Researcher: The target is phytoene synthase from Chromatiales, possibly just one domain: MIPRVTALLAWPVEVKLREAPLVPVTEPANLGDLIAHYRARLPAFRPAWFKRLGKADQARVDGLITAVLMLDGWLDAHADWAAGHAMRLPADTLAEMRVTDSHWREKRVDFAFRRFNEHFAGQIRGVLQGAAALGQPWLGGWRYRLTIARVEQILRERQVDPSLWFTDRTERHGMARPMAAARVAWRVLTGRG

The starting minibinder is: NRRIRLFAEIAGTLLAVLREAGEDGDEANRRSYREGRRLYRAIRAAMGDEERFFRYFRRFMRVFARFLKRNFPDLGVDEEADVERIVRRVR

Predicted complex (target, then binder):
């Protein structure tokens, strides 16, 4: 299992006995190809109760996992580039937004990179919004709310400081993930919203 | 019976939060994790006894409320009131 992906999900995954590296052979040409790449990998990350969900909720859970995988791939994008591996980012969007090799080499946060950051974060948030109904039940939705809050916290931090995409690749350090989970869990449990 | 299982799962997820917070070397947070872990084990052992389950669940939630108050004072956690509110909603 990829430890960062399992740390972002608020449900158990069979981490220790499974290998789930997300290494594409070639850069995905567009967003659709990126999502298709992740679709083939969704079964490895589904919760144990997935089959007991109604079909609409199964699709929403798959969407939530997809958003986590998109975030994970972006957190690794600079390292993948530096290692000579395909980045898990849509190539056509990078080209359209004029994000080039020099951005990755120089860790440059200019207008083009900020535009790409806002655009791709918006695509991740669009996928999260499709999963929002999972969080409506008071008790049954709390795990999904935690996952959503974890993803949103990471995106928010990097909206404020996009240089973090180059310098902070791991979510094991610091309080960002525990804080988001703690806030959501407390609001759900106390009923404050 | 379904409610008890769900709240045990919630406690397990909150324990994971305490574990992550304790890994950064803060002794108070490490102590919260150790106490939370002990209480979580008691919760799991009490799954068949509703009175014991909620007794340990209340204590676990107090540990978590203190953790929140210490680490996130802006949340405005009222340890006693919030824990009793949670226990009331659970039962």
């Amino acid at each position: 299992m990829i430890p960062r992906v399992t740390a972002l999900l608020a449900w158990p995954v069979e981490v220790k006995l499974r290998e789930a590296p997300l290494v594409p052979v070639t850069e995905p040409a567009n967003l659709g190809d990126l999502i298709a790449h992740y679709r083939a990998r969704l079964p490895a990350f589904r919760p144990a109760w997935f089959k007991r969900l109604g079909k609409a909720d199964q699709a929403r859970v798959d969407g939530l996992i997809t958003a986590v995988l998109m975030l994970d791939g972006w957190l690794d994008a600079h390292a993948d580039w530096a290692a000579g591996h395909a980045m898990r980012l849509p190539a056509d969007t990078l080209a359209e937004m004029r994000v080039t090799d020099s951005h990755w080499r120089e860790k440059r946060v200019d207008f083009a990179f900020r535009r790409f950051n806002e655009h791709f974060a918006g695509q991740i948030r669009g996928v999260l919004q499709g999963a929002a109904a999972l969080g409506q039940p008071w008790l049954g939705g709390w795990r999904y709310r935690l996952t959503i809050a974890r993803v949103e916290q990471i995106l928010r931090e990097r909206q404020v400081d996009p240089s973090l995409w180059f310098t902070d690749r791991t979510e094991r350090h610091g309080m960002a993930r525990p804080m988001a989970a703690a806030r959501v869990a407390w609001r759900v449990l106390t009923g404050r919203g | 019976n379904r409610r008890i299982r769900l709240f045990a799962e919630i406690a397990g997820t909150l324990l994971a939060v305490l574990r992550e917070a304790g890994e950064d070397g803060d002794e108070a947070n490490r102590r919260s994790y150790r106490e939370g872990r002990r209480l979580y084990r008691a919760i799991r052992a009490a799954m068949g006894d509703e009175e014991r389950f909620f007794r340990y669940f209340r204590r676990f939630m107090r540990v978590f409320a203190r953790f929140l108050k210490r680490n996130f004072p802006d949340l405005g956690v009222d340890e006693e009131a919030d824990v009793e509110r949670i226990v009331r909603r659970v039962r």

How does it sit?

Modeller: The complexes are computed models, so every binding outcome is predicted rather than measured. Binder helix 1 lies along target L139, W142 and P178, with its E9 forming a salt bridge to target R143. Helices 3 and 4 surround target W186, while binder D74 and D82 pair with target R183 and R192. This design is our reference until a variant outranks it.

Researcher: The first step is V77W with R89Y. Binder loop residue V77 touches target W186, and R89 in helix 4 touches target W138 and T190. Is the pair likely to harm binding?

Modeller: Yes, it is predicted to be harmful, so the reference stays. No reliable pose emerges. Two bulky rings may crowd the interface, but I cannot separate their effects.

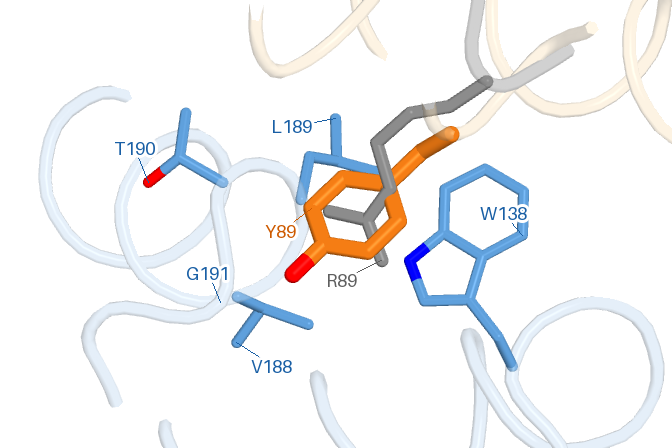
R89Y, with the old side chain gray, the new one orange, and target W138 and V188 through G191 blue. Here and below, any dashes link polar atoms that lie close in one sampled model; the description keeps to bonds found in a majority of the models.

Researcher: Binder A65 in helix 3 rests against target W186, and loop residue D74 pairs with target R183. In which direction do A65R and D74I push binding?

Modeller: Downward, in the prediction, and neither is kept. The binder's placement is uncertain, though losing a salt bridge and forcing a long, charged side chain against tryptophan could both be costly.

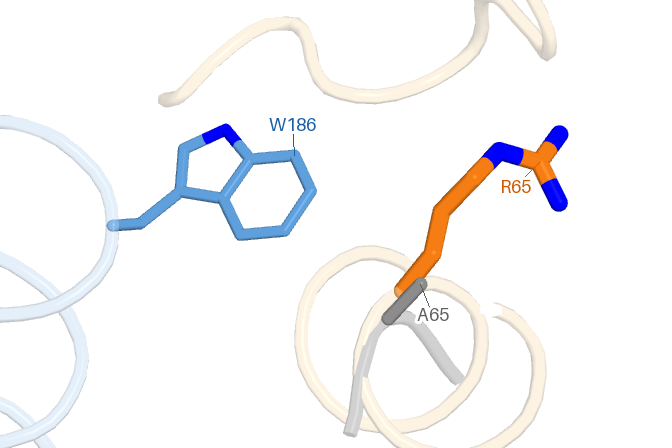
A65R beside target W186.

Researcher: E9Y replaces the helix 1 partner of target R143, and A65L enlarges the alanine against target W186. Tell me plainly whether they help or harm binding.

Modeller: They harm predicted binding greatly, and both are dropped. There is no trustworthy pose to inspect. Tyrosine lacks glutamate's charge, and leucine, like arginine, may be too large at binder position 65.

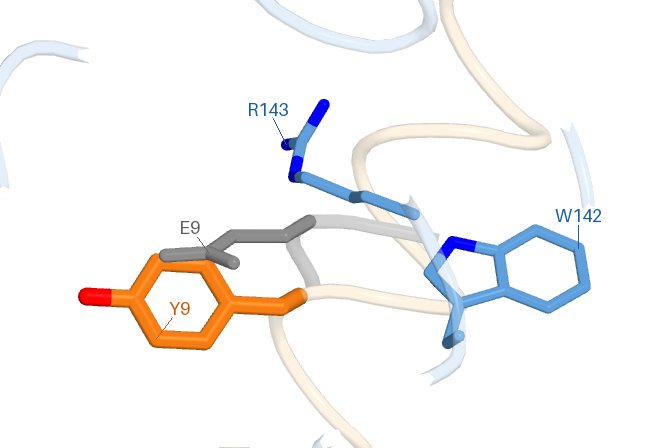
E9Y beside target W142 and R143.

Researcher: Binder M61 in helix 3 touches target W186, and I86 in helix 4 touches target W186, L189 and T190. True or false: with M61I and I86V, the binder no longer binds as well as the reference.

Modeller: False; it is predicted to bind about as well, and the reference stands. Both new side chains keep those partners, although binder D82 loses its hydrogen bond to target W186 and its contact with T190. These hydrophobic replacements seem to preserve enough packing.

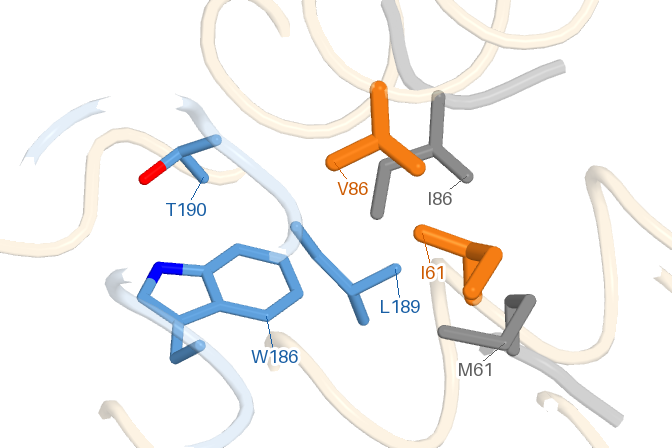
I86V and M61I with target W186, L189 and T190.

Researcher: Binder F67 in helix 3 grazes target M175, and loop residue L75 leans on target R183. Are F67M and L75V likely to be harmful?

Modeller: No, likely neutral, and they are not carried forward. M67 meets target M179, V75 still reaches target R183, and binder F72 now touches that arginine too. The loop apparently tolerates a smaller hydrophobic residue.

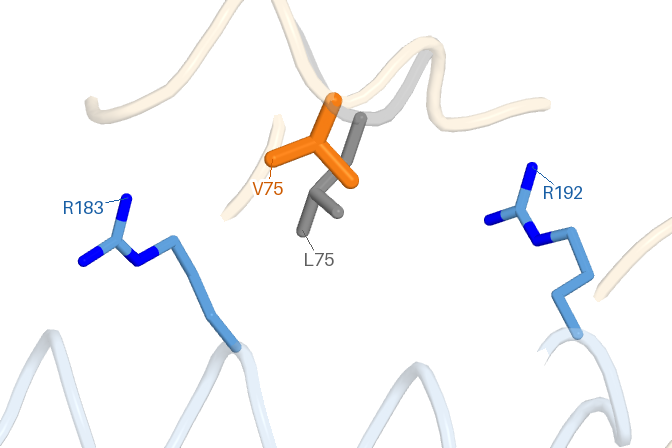
L75V with target R183 and R192.

Researcher: This step pairs E9Q, at the salt bridge to target R143, with M61Y, against target W186. Which way does binding move?

Modeller: Sharply downward, by prediction, so the reference holds. Without a dependable pose, I can only infer a cause: glutamine has glutamate's shape but no charge, and tyrosine may not fit where methionine and isoleucine do.

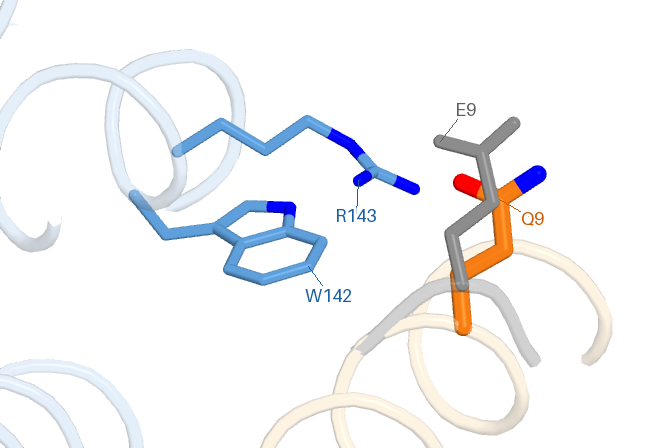
E9Q beside target W142 and R143.

Researcher: Binder loop residue F72 lies against target M175, M179 and A182. Tell me plainly whether F72L helps or harms.

Modeller: It helps predicted binding, and this variant becomes the reference. L72 contacts target M179 and R183, while binder R89 loses its packing against target T190. This replacement comes alone, so it earns the credit. Leucine may fit along the target helix more easily than a rigid ring.

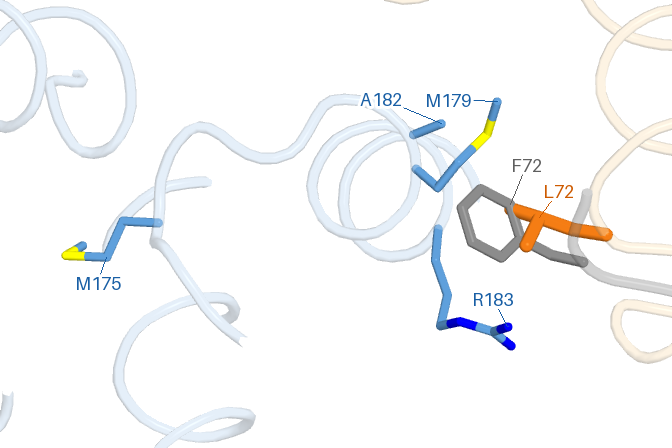
F72L among target M175, M179, A182 and R183.

Researcher: Binder R89 now touches target W138 and sits near the positive charge of target R145. True or false: R89Q leaves binding weaker than in the reference.

Modeller: False; computed binding is about the same, and R89 stays. Glutamine keeps the contact with target W138. Removing the charge brings no evident gain, suggesting that any repulsion is minor or offset.

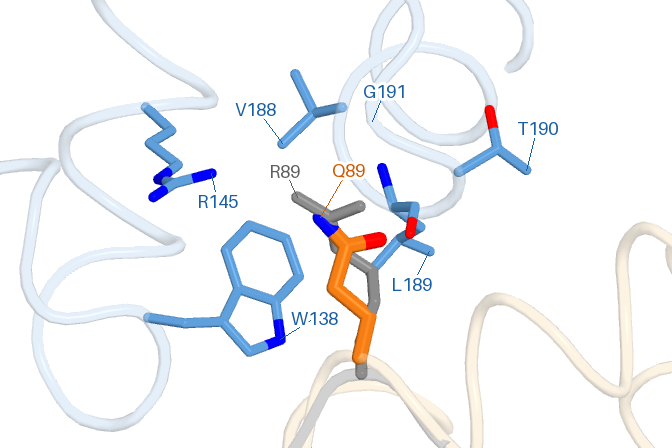
R89Q with target W138, R145 and V188 through G191.

Researcher: Binder V17 in helix 1 touches target W11, P178 and A182, and binder I86 touches target W186, L189 and T190. Is V17I with I86V likely to be harmful?

Modeller: No, it is predicted to be beneficial, and both enter the reference. I17 meets target V5, A181 and A182, while V86 keeps only target L189. Binder R2 and R85 gain contacts with target L139 and R192, respectively, and binder R89 hydrogen-bonds to the backbone of target V188. More bulk over the alanines and less in helix 4 may let the binder settle better.

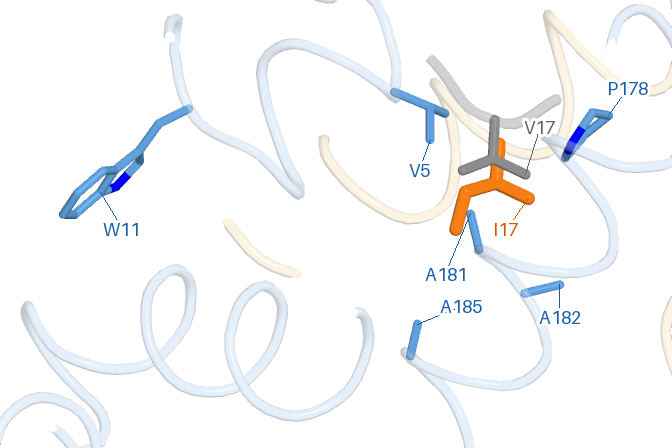
V17I among target V5, W11, P178, A181, A182 and A185.

Researcher: Binder D24 in helix 1 only brushes target M175, and binder V86 rests on target L189. In which direction do D24V and V86I push binding?

Modeller: Downward, as modelled, so the pair is set aside. V24 packs against target G174 and M175, and I86 regains target W186 and T190. However, binder L6, E9 and R85 lose contacts with target W138, W142 and R192, respectively. The added local packing may come at the expense of the overall fit.

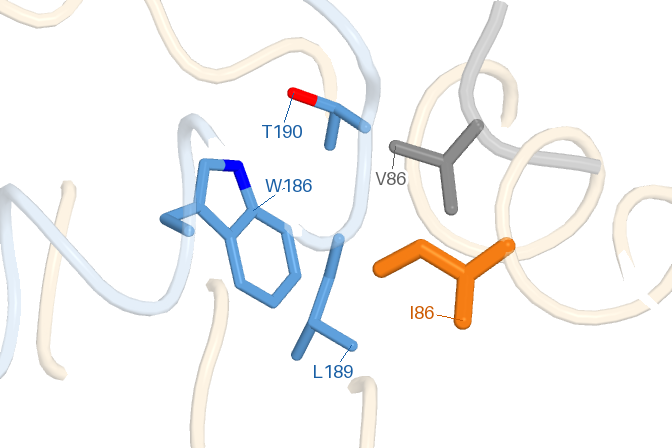
V86I with target W186, L189 and T190.

Researcher: Now V86I, at that same contact with target L189, comes with G12A, where helix 1 skims target I2. Plainly, does this help or harm?

Modeller: It harms predicted binding severely, and neither is kept. A12 has no lasting target contact. I86 again reaches target W186, L189 and T190, while binder R2, L6 and R85 lose contacts. The recurring losses suggest that isoleucine shifts this reference's seating, though the alanine may contribute.

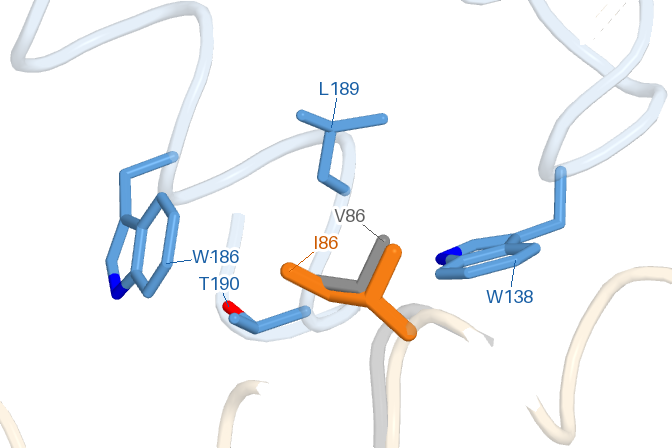
V86I, with the old binder laid onto the new pose, near target W138, W186, L189 and T190.

Researcher: In the reference's helix 1, E9 lies against target W142 and L14 against target L189. True or false: with E9R and L14A, the binder binds less well.

Modeller: True, it is expected to bind far less well, so the reference is unchanged. R9 puts a positive charge near target R143, and A14 makes no steady contact. Binder F7 picks up target L139 and L189, but repulsion and the lost leucine plausibly outweigh that.

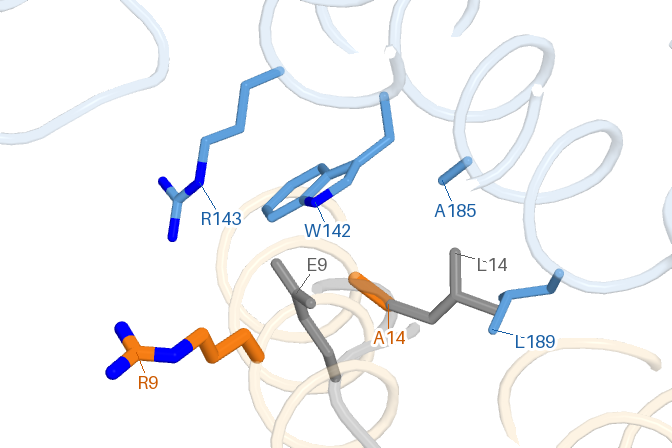
E9R and L14A with target W142, R143, A185 and L189.

Researcher: Also in helix 1, F7 has no stable target partner in the reference, and D24 just grazes target M175. Are F7T and D24V likely to be harmful?

Modeller: No, the prediction is a benefit, making this the new reference. T7 lightly touches target L139, and V24 covers target G174 and M175. Binder R3 takes over target L139 from binder R2, while binder E20 and A21 gain target R177 and M175, respectively. Valine may suit that nonpolar patch, but it also appears in a losing pair, so it cannot take sole credit.

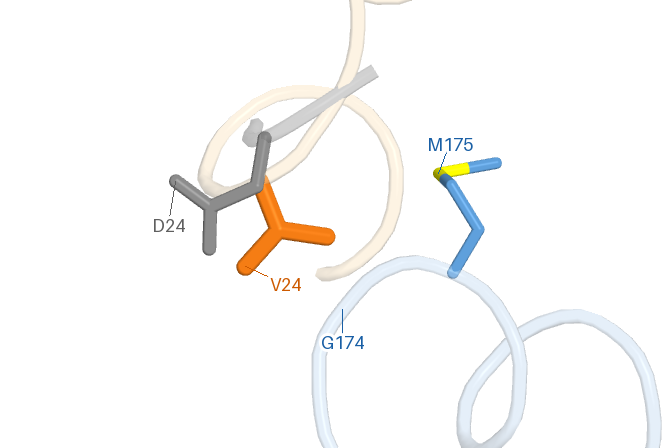
D24V beside target G174 and M175.

Researcher: Binder E20 in helix 1 now touches target P178 and forms a salt bridge with target R177. Where does E20A push binding?

Modeller: Nowhere much; predicted binding stays put, and E20 remains. Alanine loses the bridge and scarcely reaches target P178. The ion pair may add little because water competes for both charges.

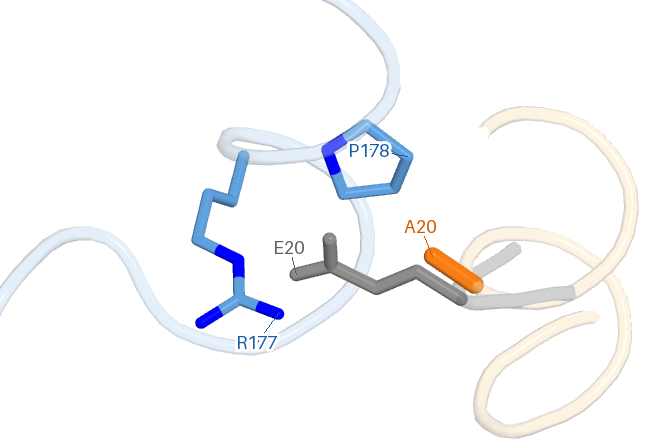
E20A beside target R177 and P178.

Researcher: Binder I10 in helix 1 contacts target W142 and L189. In helix 4, D82 touches target W186 and pairs with target R192. Tell me plainly whether I10T with D82A helps or harms.

Modeller: It harms, by a large predicted margin, and both are dropped. T10 touches and hydrogen-bonds to target W142 but loses L189. A82 keeps target W186 but loses the salt bridge, and binder M61 and F64 come away from that tryptophan. New hydrogen bonds apparently cannot repay the lost packing and charge pairing.

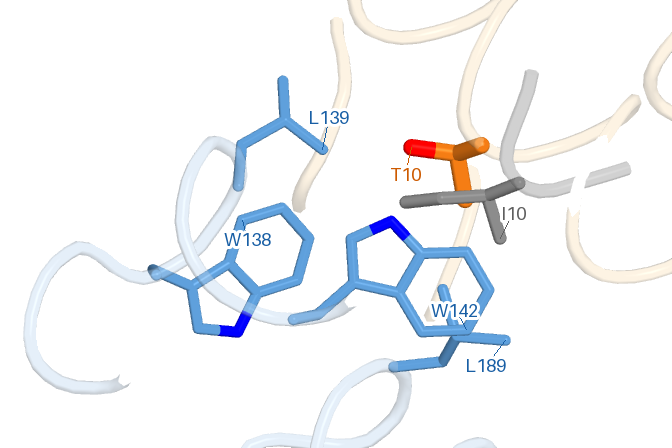
I10T among target W138, L139, W142 and L189.

Researcher: Which design ranks best overall?

Modeller: The one carrying F7T, V17I, D24V, F72L and I86V. Its modelled interface is confident, and it is predicted to bind far better than the start: NRRIRLTAEIAGTLLAILREAGEVGDEANRRSYREGRRLYRAIRAAMGDEERFFRYFRRFMRVFARFLKRNLPDLGVDEEADVERVVRRVR

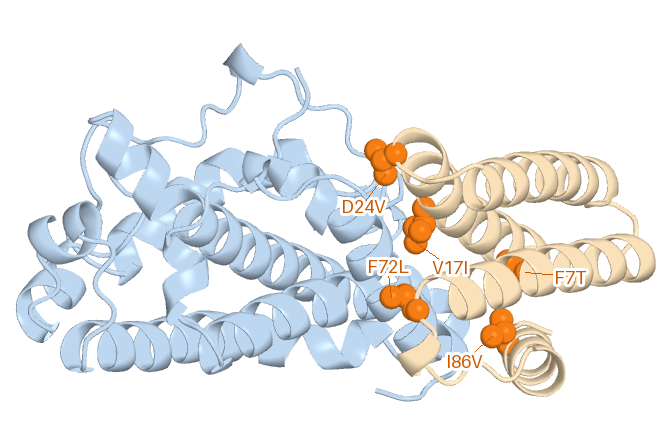
The whole final complex, with the target pale blue, the binder pale orange, and side chains that differ from the start as orange spheres.

Researcher: What does this target want from a binder?

Modeller: The predictions favor closely fitted hydrophobic packing. Binder I10 and L14 cover target L189, while binder M61, F64, L68 and V77 surround target W186. Leucine is preferred to phenylalanine at binder position 72. Isoleucine at 17, valine at 24 and 86, and threonine at 7 are favored too, though only as members of pairs.

Around that core, the predictions favor keeping acids at binder 9, 74 and 82, opposite target R143, R183 and R192, again on evidence from paired replacements. The charges at binder 20 and 89 appear dispensable. The choices to avoid are those seen in losing variants: removing or reversing the charge at binder 9, shrinking 10 or 14, and adding bulk at 61, 65, 77 or 86 around target W186.